Engineer: The target is the RES domain-containing protein from Cytophagales: MLVFRIEKKKYQPTYPPHGSRFANGRWSTKDMWVVYTSENIALAKLETLANSGSRIPQNRFVLTLEIDDDTPLAEITVNDLPQNWHDYPSPKQLAEIVKDIMNSQLYVGAIVPSVQSPREKNILLFPEHPEFGRCVSRLDETDEYFDPRLK

The starting nanobody, numbered sequentially along its chain, is: QVQLVESGGGLVQAGGSLRLSCAASGSISSFEVVGWYRQAPGKQRELVAVIYKKGRIRYADSVEGRSTISSDNAKNTVYLQLSSLKPEDTAVYYCNAQGSYYGVNREEYDYWGQGTQVTVSS

Computed backbone of the complex, before any changes:
Amino acid sequence: MLVFRIEKKKYQPTYPPHGSRFANGRWSTKDMWVVYTSENIALAKLETLANSGSRIPQNRFVLTLEIDDDTPLAEITVNDLPQNWHDYPSPKQLAEIVKDIMNSQLYVGAIVPSVQSPREKNILLFPEHPEFGRCVSRLDETDEYFDPRLK
Amino acid sequence: QVQLVESGGGLVQAGGSLRLSCAASGSISSFEVVGWYRQAPGKQRELVAVIYKKGRIRYADSVEGRSTISSDNAKNTVYLQLSSLKPEDTAVYYCNAQGSYYGVNREEYDYWGQGTQVTVSS
Repeated sequence: MLVFRIEKKKYQPTYPPHGSRFANGRWSTKDMWVVYTSENIALAKLETLANSGSRIPQNRFVLTLEIDDDTPLAEITVNDLPQNWHDYPSPKQLAEIVKDIMNSQLYVGAIVPSVQSPREKNILLFPEHPEFGRCVSRLDETDEYFDPRLK
Repeated sequence: QVQLVESGGGLVQAGGSLRLSCAASGSISSFEVVGWYRQAPGKQRELVAVIYKKGRIRYADSVEGRSTISSDNAKNTVYLQLSSLKPEDTAVYYCNAQGSYYGVNREEYDYWGQGTQVTVSS
């Protein structure tokens, strides 16, 4: 399956991406190495816009990754989550669920629901998993433009 | 609710072989991952071998090439064949079955057997 992440171009030499290591996110704390990706480019753009404040994102590229079809991914559905999972700020339980999955070392990543597009999925990847390099391949890196009317 | 019962442990000489069995009281085909962990005295529990629902198998580096995991879904049983045993393989071996993360919210997430002792003499 293909997954997509939008990065600042200054990070393009860095692989695997730094991910969550600099700040807390909905599904992770800064002590967790989690790479956030989306199931399509449009969703990745929505996620980028939601986290970009008042300015239009600039100097971005789309990182396209391929995940092998037999890759172990934990699937988290809305039924597995506390009722307030979509809140901002997010409940601590979300990061705790993902931390347990990551620390099990059984899964290369996790499939999670998106608050930005509730019928679509984001994919969390765990670069510290021993099988990450074999299961996840870098396919493409292409500059991405954000139209100023998006803000 | 699922119960897991390990058998087939015991004392064996170095270089020998053992087959461990894990009988489940319910269907093992419904779990996302089933397999074996071990804990040696004074050490943390470690993965030995697992089978994922989609059929991928993972072995720990320490037993790769010396172990074979398999399942018989009709018998609700998971097997671990250990060969070329070393004194370092001495541990309590635990069967584990983990439910779907779909059901992690309310349902049985994580099931452990009581363990079976494997002792490898030099």

Analyst: All structures and outcomes here are computed predictions, not measurements.

Engineer: Do G to R at position 99 and E to G at position 108, both in the nanobody's CDR3, help or hinder?

Analyst: A large predicted help, so this becomes the incumbent. Neither old residue has a steady contact, and R99 only grazes target Y107. Binder Y102, however, now rests against I101 in a target helix. The loop may settle differently, but neither mutation can be credited alone.

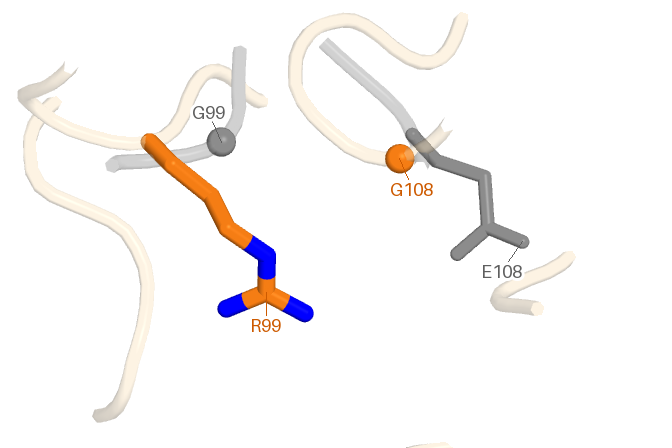
G to R at 99 and E to G at 108, with old side chains gray, new ones orange and no target residue (otherwise blue) close enough to draw. These views use one predicted model apiece and draw its polar contacts as dashes; the description keeps to bonds found in a majority of the models.

Engineer: Next come V to I at position 33 in CDR1 and K to R at position 54 in CDR2. Is binding about equal to the incumbent's?

Analyst: No, it is predicted to be worse. The larger I33 reaches target L106 as well as Y107, and R54 lies against target D70 where lysine just brushed D69. But binder V50 and V104 lose target L106 and P82 respectively, perhaps offsetting those gains.

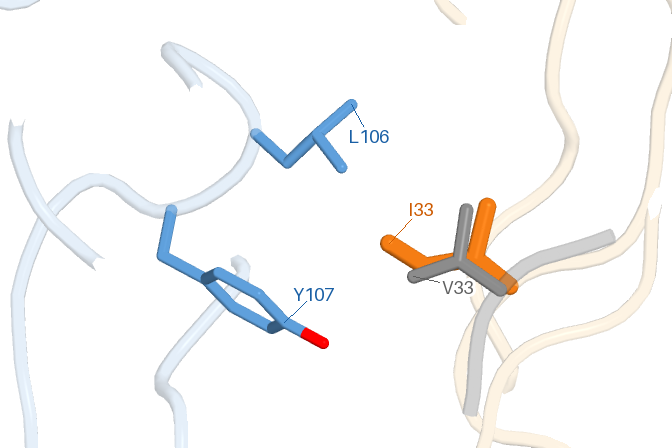
V to I at 33, with target L106 and Y107.

Engineer: Does E to D at position 32, with K to R at position 54, compromise binding?

Analyst: Yes, severely, in the prediction. Binder E32 lies against target Y107 in the incumbent, and aspartate has less reach. The variant has no reliable placement, so its contacts cannot tell us why.

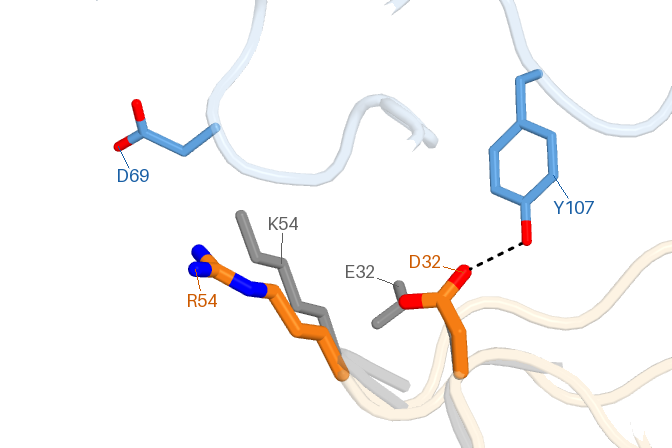
E to D at 32 and K to R at 54, with target D69 and Y107.

Engineer: Does F to L at position 31 in CDR1, with K to R at position 54, strengthen the hold?

Analyst: No, predicted binding is far weaker, with no dependable pose. Binder F31 has no steady contact to lose. Arginine at 54 has now appeared in three setbacks, making it suspect despite preserving the charge.

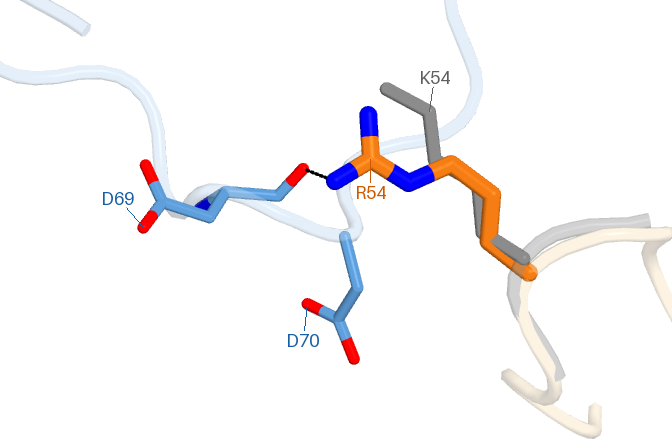
K to R at 54, with target D69 and D70.

Engineer: Do F to L at position 31 and V to I at position 33 make a weaker or stronger partner?

Analyst: Weaker, the prediction suggests. Position 31 still has no lasting contact, I33 again spans target L106 and Y107, and binder K54 gains contacts with target D69 and D70. These don't explain the decline; F31 might support the nanobody's own loop.

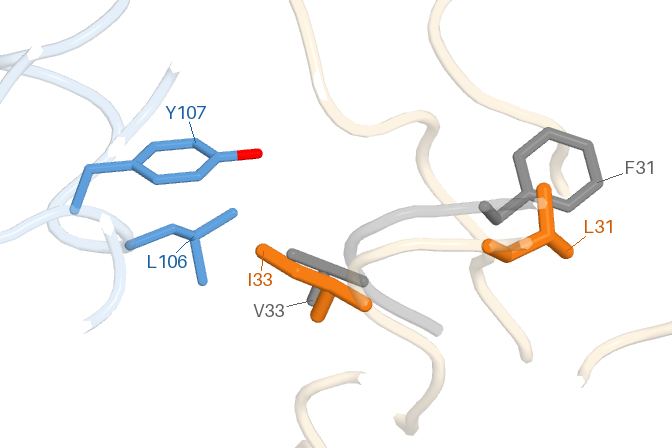
V to I at 33 and F to L at 31, with target L106 and Y107.

Engineer: What's your verdict on R to F at position 56 in CDR2 and Y to N at position 102 in CDR3?

Analyst: A major predicted hindrance, leaving the pose uncertain. Binder R56 forms salt bridges with target D70 and E131, which phenylalanine cannot make. Binder Y102 leans on target D100 and I101, and asparagine offers much less nonpolar surface. Either loss could matter.

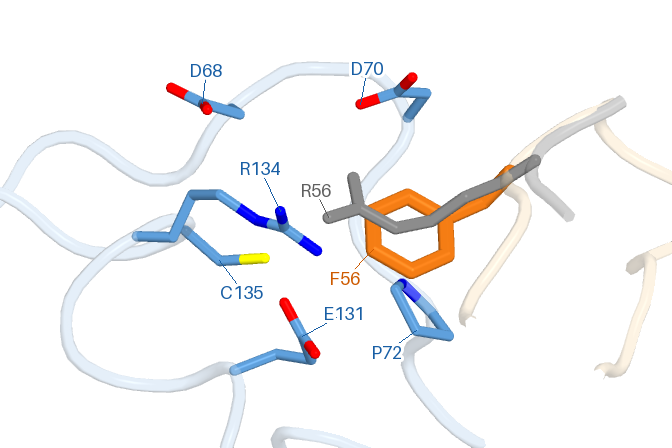
R to F at 56, with target D70, P72, E131 and R134.

Engineer: True or false: E to D at position 32 with V to I at position 33 roughly matches the incumbent?

Analyst: False; it is predicted to bind far better and becomes the incumbent. D32 gives up target Y107, while I33 covers both L106 and Y107, a greasy patch suited to isoleucine. Binder K54 gains a hydrogen bond to the target's D69 backbone, R58 settles against target Q105, and S100 hydrogen-bonds to target Y107. Both mutations appeared in earlier setbacks, so their partners evidently matter.

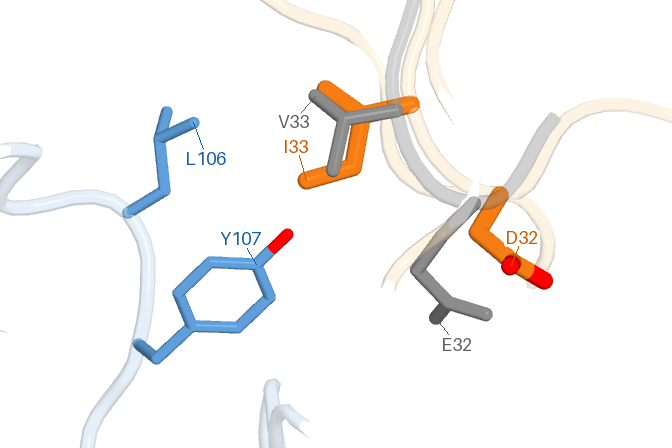
V to I at 33 and E to D at 32, with target L106 and Y107.

Engineer: Do S to D at position 100 and Y to R at position 101, in CDR3, compromise binding?

Analyst: Yes, heavily, by the prediction, and no trustworthy pose emerges. Binder S100 bonds backbone to backbone with E75 in a target strand, while binder Y101 lies against that glutamate. Aspartate might be repelled there, and arginine may not replace the ring's fit.

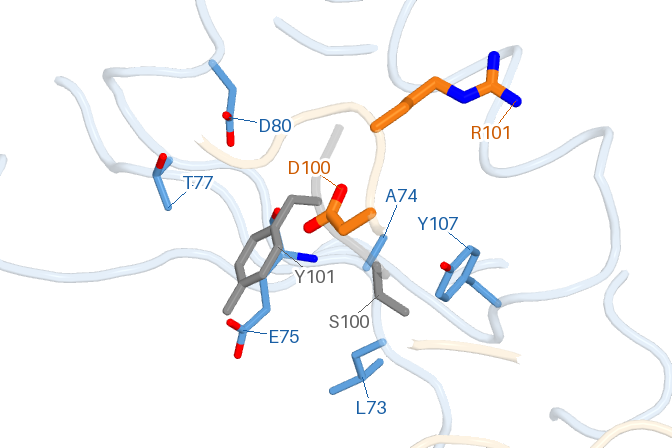
S to D at 100 and Y to R at 101, with target A74, E75 and Y107.

Engineer: Do K to H at position 54 and Y to N at position 101 tighten the grip?

Analyst: No, the expected grip is much weaker, and the placement is unclear. Histidine is shorter than lysine and mostly neutral, plausibly a poorer partner for target D69 and D70. Asparagine removes the ring resting on target E75.

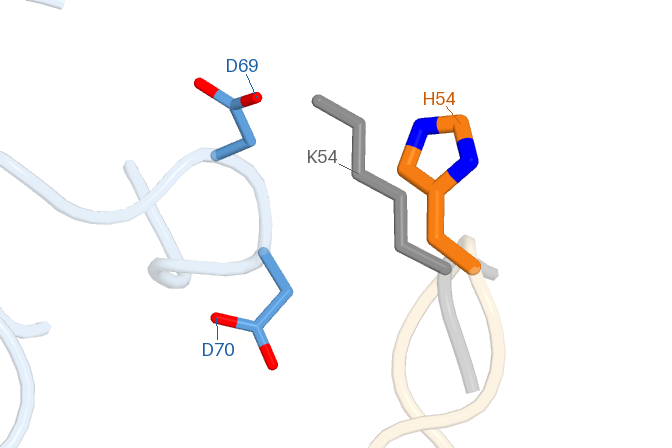
K to H at 54, overlaid on the incumbent's pose, with target D69 and D70.

Engineer: Weaker or stronger with R to N at position 56 and V to L at position 104 in CDR3?

Analyst: Much weaker, as modelled, with no settled pose. Asparagine cannot keep the salt bridges to target D70 and E131. Binder V104 nestles against target L81 and P82 and bonds to D80 through the backbone, an arrangement leucine might crowd.

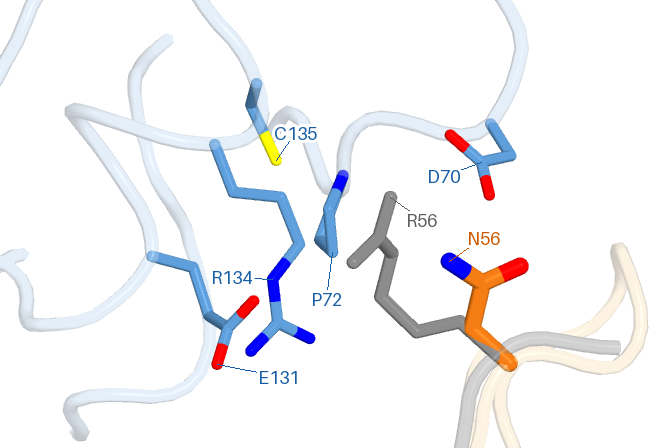
R to N at 56, overlaid on the incumbent's pose, with target D70, P72 and E131.

Engineer: Are S to K at position 100 and Y to R at position 102 a help or a hindrance?

Analyst: A large predicted hindrance. K100 makes a salt bridge with target E75, but both positions lose their backbone bonds to it. Where Y102 fits against target A74, I101 and Y107, arginine only skims D80. Binder V50, K54 and Y101 also lose contacts. One new charge pair apparently cannot repay all that.

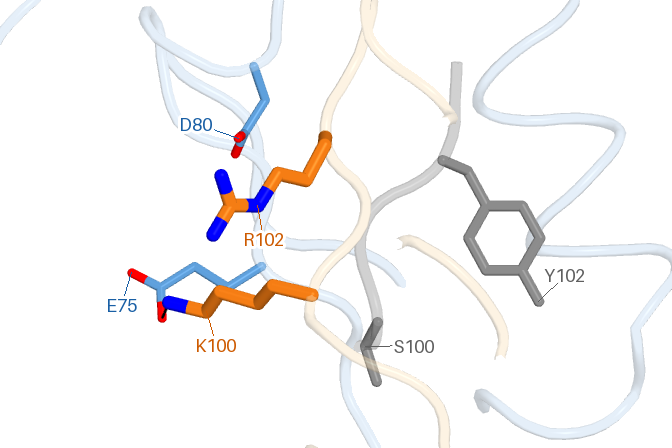
Y to R at 102 and S to K at 100, with target E75 and D80 and the old binder overlaid on the new pose.

Engineer: Suppose R to T at position 58 in CDR2, with Q to Y at position 98 in CDR3, leaves binding about equal. True?

Analyst: False; predicted binding is far worse, and the pose is unresolved. Threonine is probably too short to copy R58's hydrogen bond to the target's Q105 backbone. Binder Q98 only brushes target L106 and Y107, and a ring there may not fit.

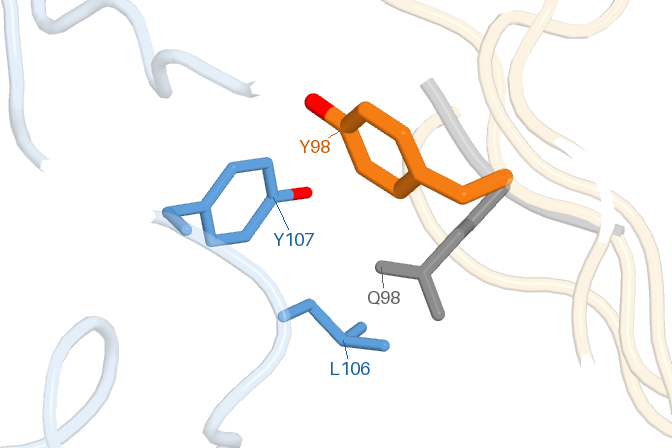
Q to Y at 98, overlaid on the incumbent's pose, with target L106 and Y107.

Engineer: Is binding compromised by R to L at position 99 and S to E at position 100?

Analyst: Yes, greatly, the prediction says, with no credible placement. Binder R99 makes little contact, whereas S100 bonds to target E75 and Y107. Acidic and basic replacements at 100 have both accompanied declines, hinting that serine's small size and hydroxyl matter.

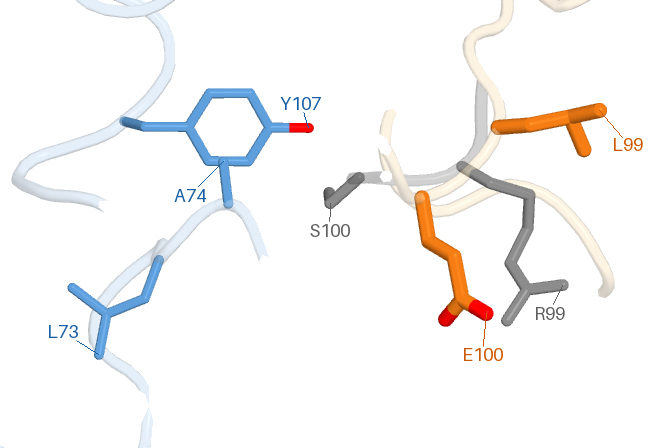
S to E at 100 and R to L at 99, with target L73, A74 and Y107.

Engineer: Do V to L at position 50 in CDR2 and Y to V at position 102 strengthen binding?

Analyst: No, computed binding drops sharply. Although larger, L50 makes less contact with target L106. V102 leaves the tyrosine's site and merely grazes target D80. Binder Y101 shifts onto target I97 and I101, but S100 loses its backbone bond to target E75, and K54 and R58 lose contacts too. Hydrophobicity alone seems insufficient.

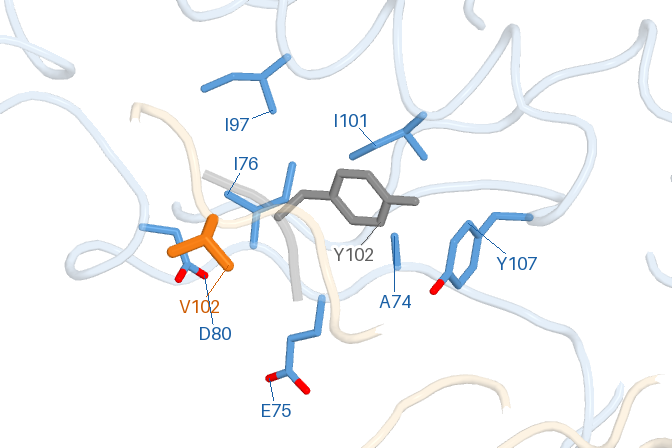
Y to V at 102, with target A74, E75, D80, I101 and Y107.

Engineer: What kind of partner results from Y to G at position 52 in CDR2 and Y to V at position 101?

Analyst: A far weaker one, by prediction, with no convincing pose. Binder Y52 touches target P72 and L106 and hydrogen-bonds to the L106 backbone; glycine has no side chain to do so. Valine at 101 also removes the ring against target E75.

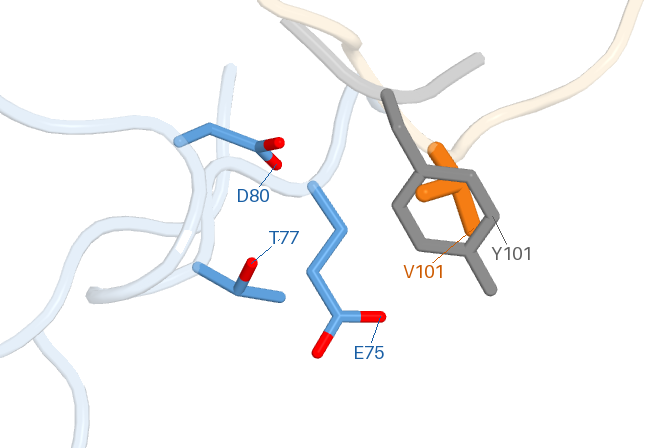
Y to V at 101, with target E75, T77 and D80.

Engineer: Your verdict on R to E at position 56 and Y to A at position 102?

Analyst: A severe predicted hindrance, without a reliable pose. Glutamate would face the like charges of target D70 and E131, while alanine would leave the space by target A74, I101 and Y107 largely empty.

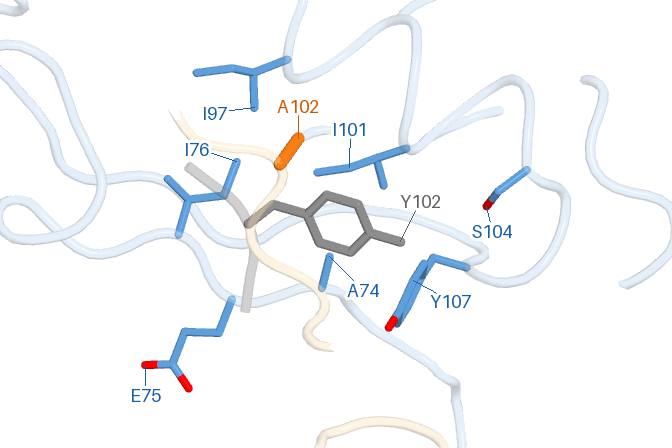
Y to A at 102, with target A74, E75, I101 and Y107.

Engineer: True or false: R to P at position 58 with G to D at position 103 in CDR3 changes little?

Analyst: False; expected binding is far worse and the placement doubtful. Proline cannot donate the hydrogen bond to target Q105. Binder G103 sits lightly against target D80 and I97, where aspartate could bring crowding and repulsion.

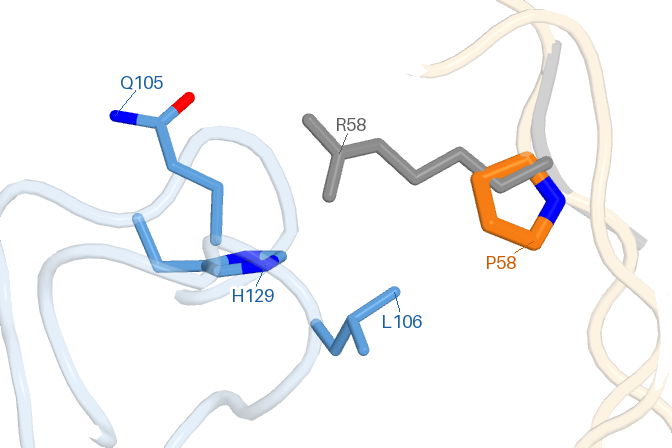
R to P at 58, overlaid on the incumbent's pose, with target Q105, L106 and H129.

Engineer: Do R to V at position 99 and V to L at position 104 compromise binding?

Analyst: Yes, markedly, as predicted, and the pose is uncertain. Leucine may again fit poorly by target L81 and P82. R99's faint contact with target Y107 explains little, though it might shape the loop.

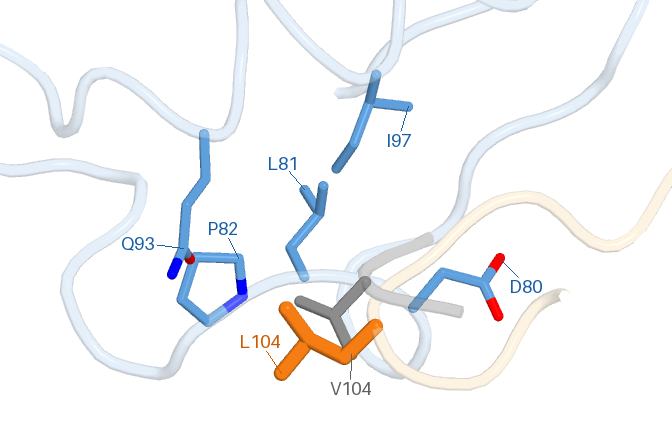
V to L at 104, with target D80, L81 and P82.

Engineer: Which design is best overall?

Analyst: The incumbent from step seven, carrying D32, I33, R99 and G108. Its modelled interface is confident, and it is predicted to bind far better than the start: QVQLVESGGGLVQAGGSLRLSCAASGSISSFDIVGWYRQAPGKQRELVAVIYKKGRIRYADSVEGRSTISSDNAKNTVYLQLSSLKPEDTAVYYCNAQRSYYGVNREGYDYWGQGTQVTVSS

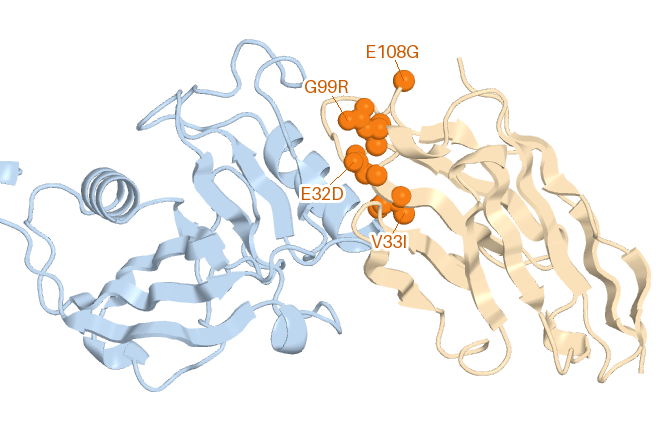
The final complex, with the target pale blue, the binder pale orange and changed side chains as orange spheres.

Engineer: What does this target want from a binder?

Analyst: The predictions favor nonpolar cover for target P72, L106 and Y107, supplied by binder I33, V50 and Y52. They favor long, positive side chains in CDR2: K54 by target D69 and D70, R56 bridging D70 and E131, and R58 reaching Q105.

In CDR3, they favor a small S100 and an aromatic Y102 bonded to the target's E75 backbone, with Y102's ring against target A74, I101 and Y107. Binder Y101 rests on target E75, compact V104 fits target L81 and P82, and Y109 hydrogen-bonds to target D80.

They disfavor losing the tyrosines at 52, 101 or 102, adding charge at 100 or 103, enlarging 50 or 104, and replacing the basic CDR2 residues, even with arginine at 54. Every mutation came paired, so each individual preference remains an inference.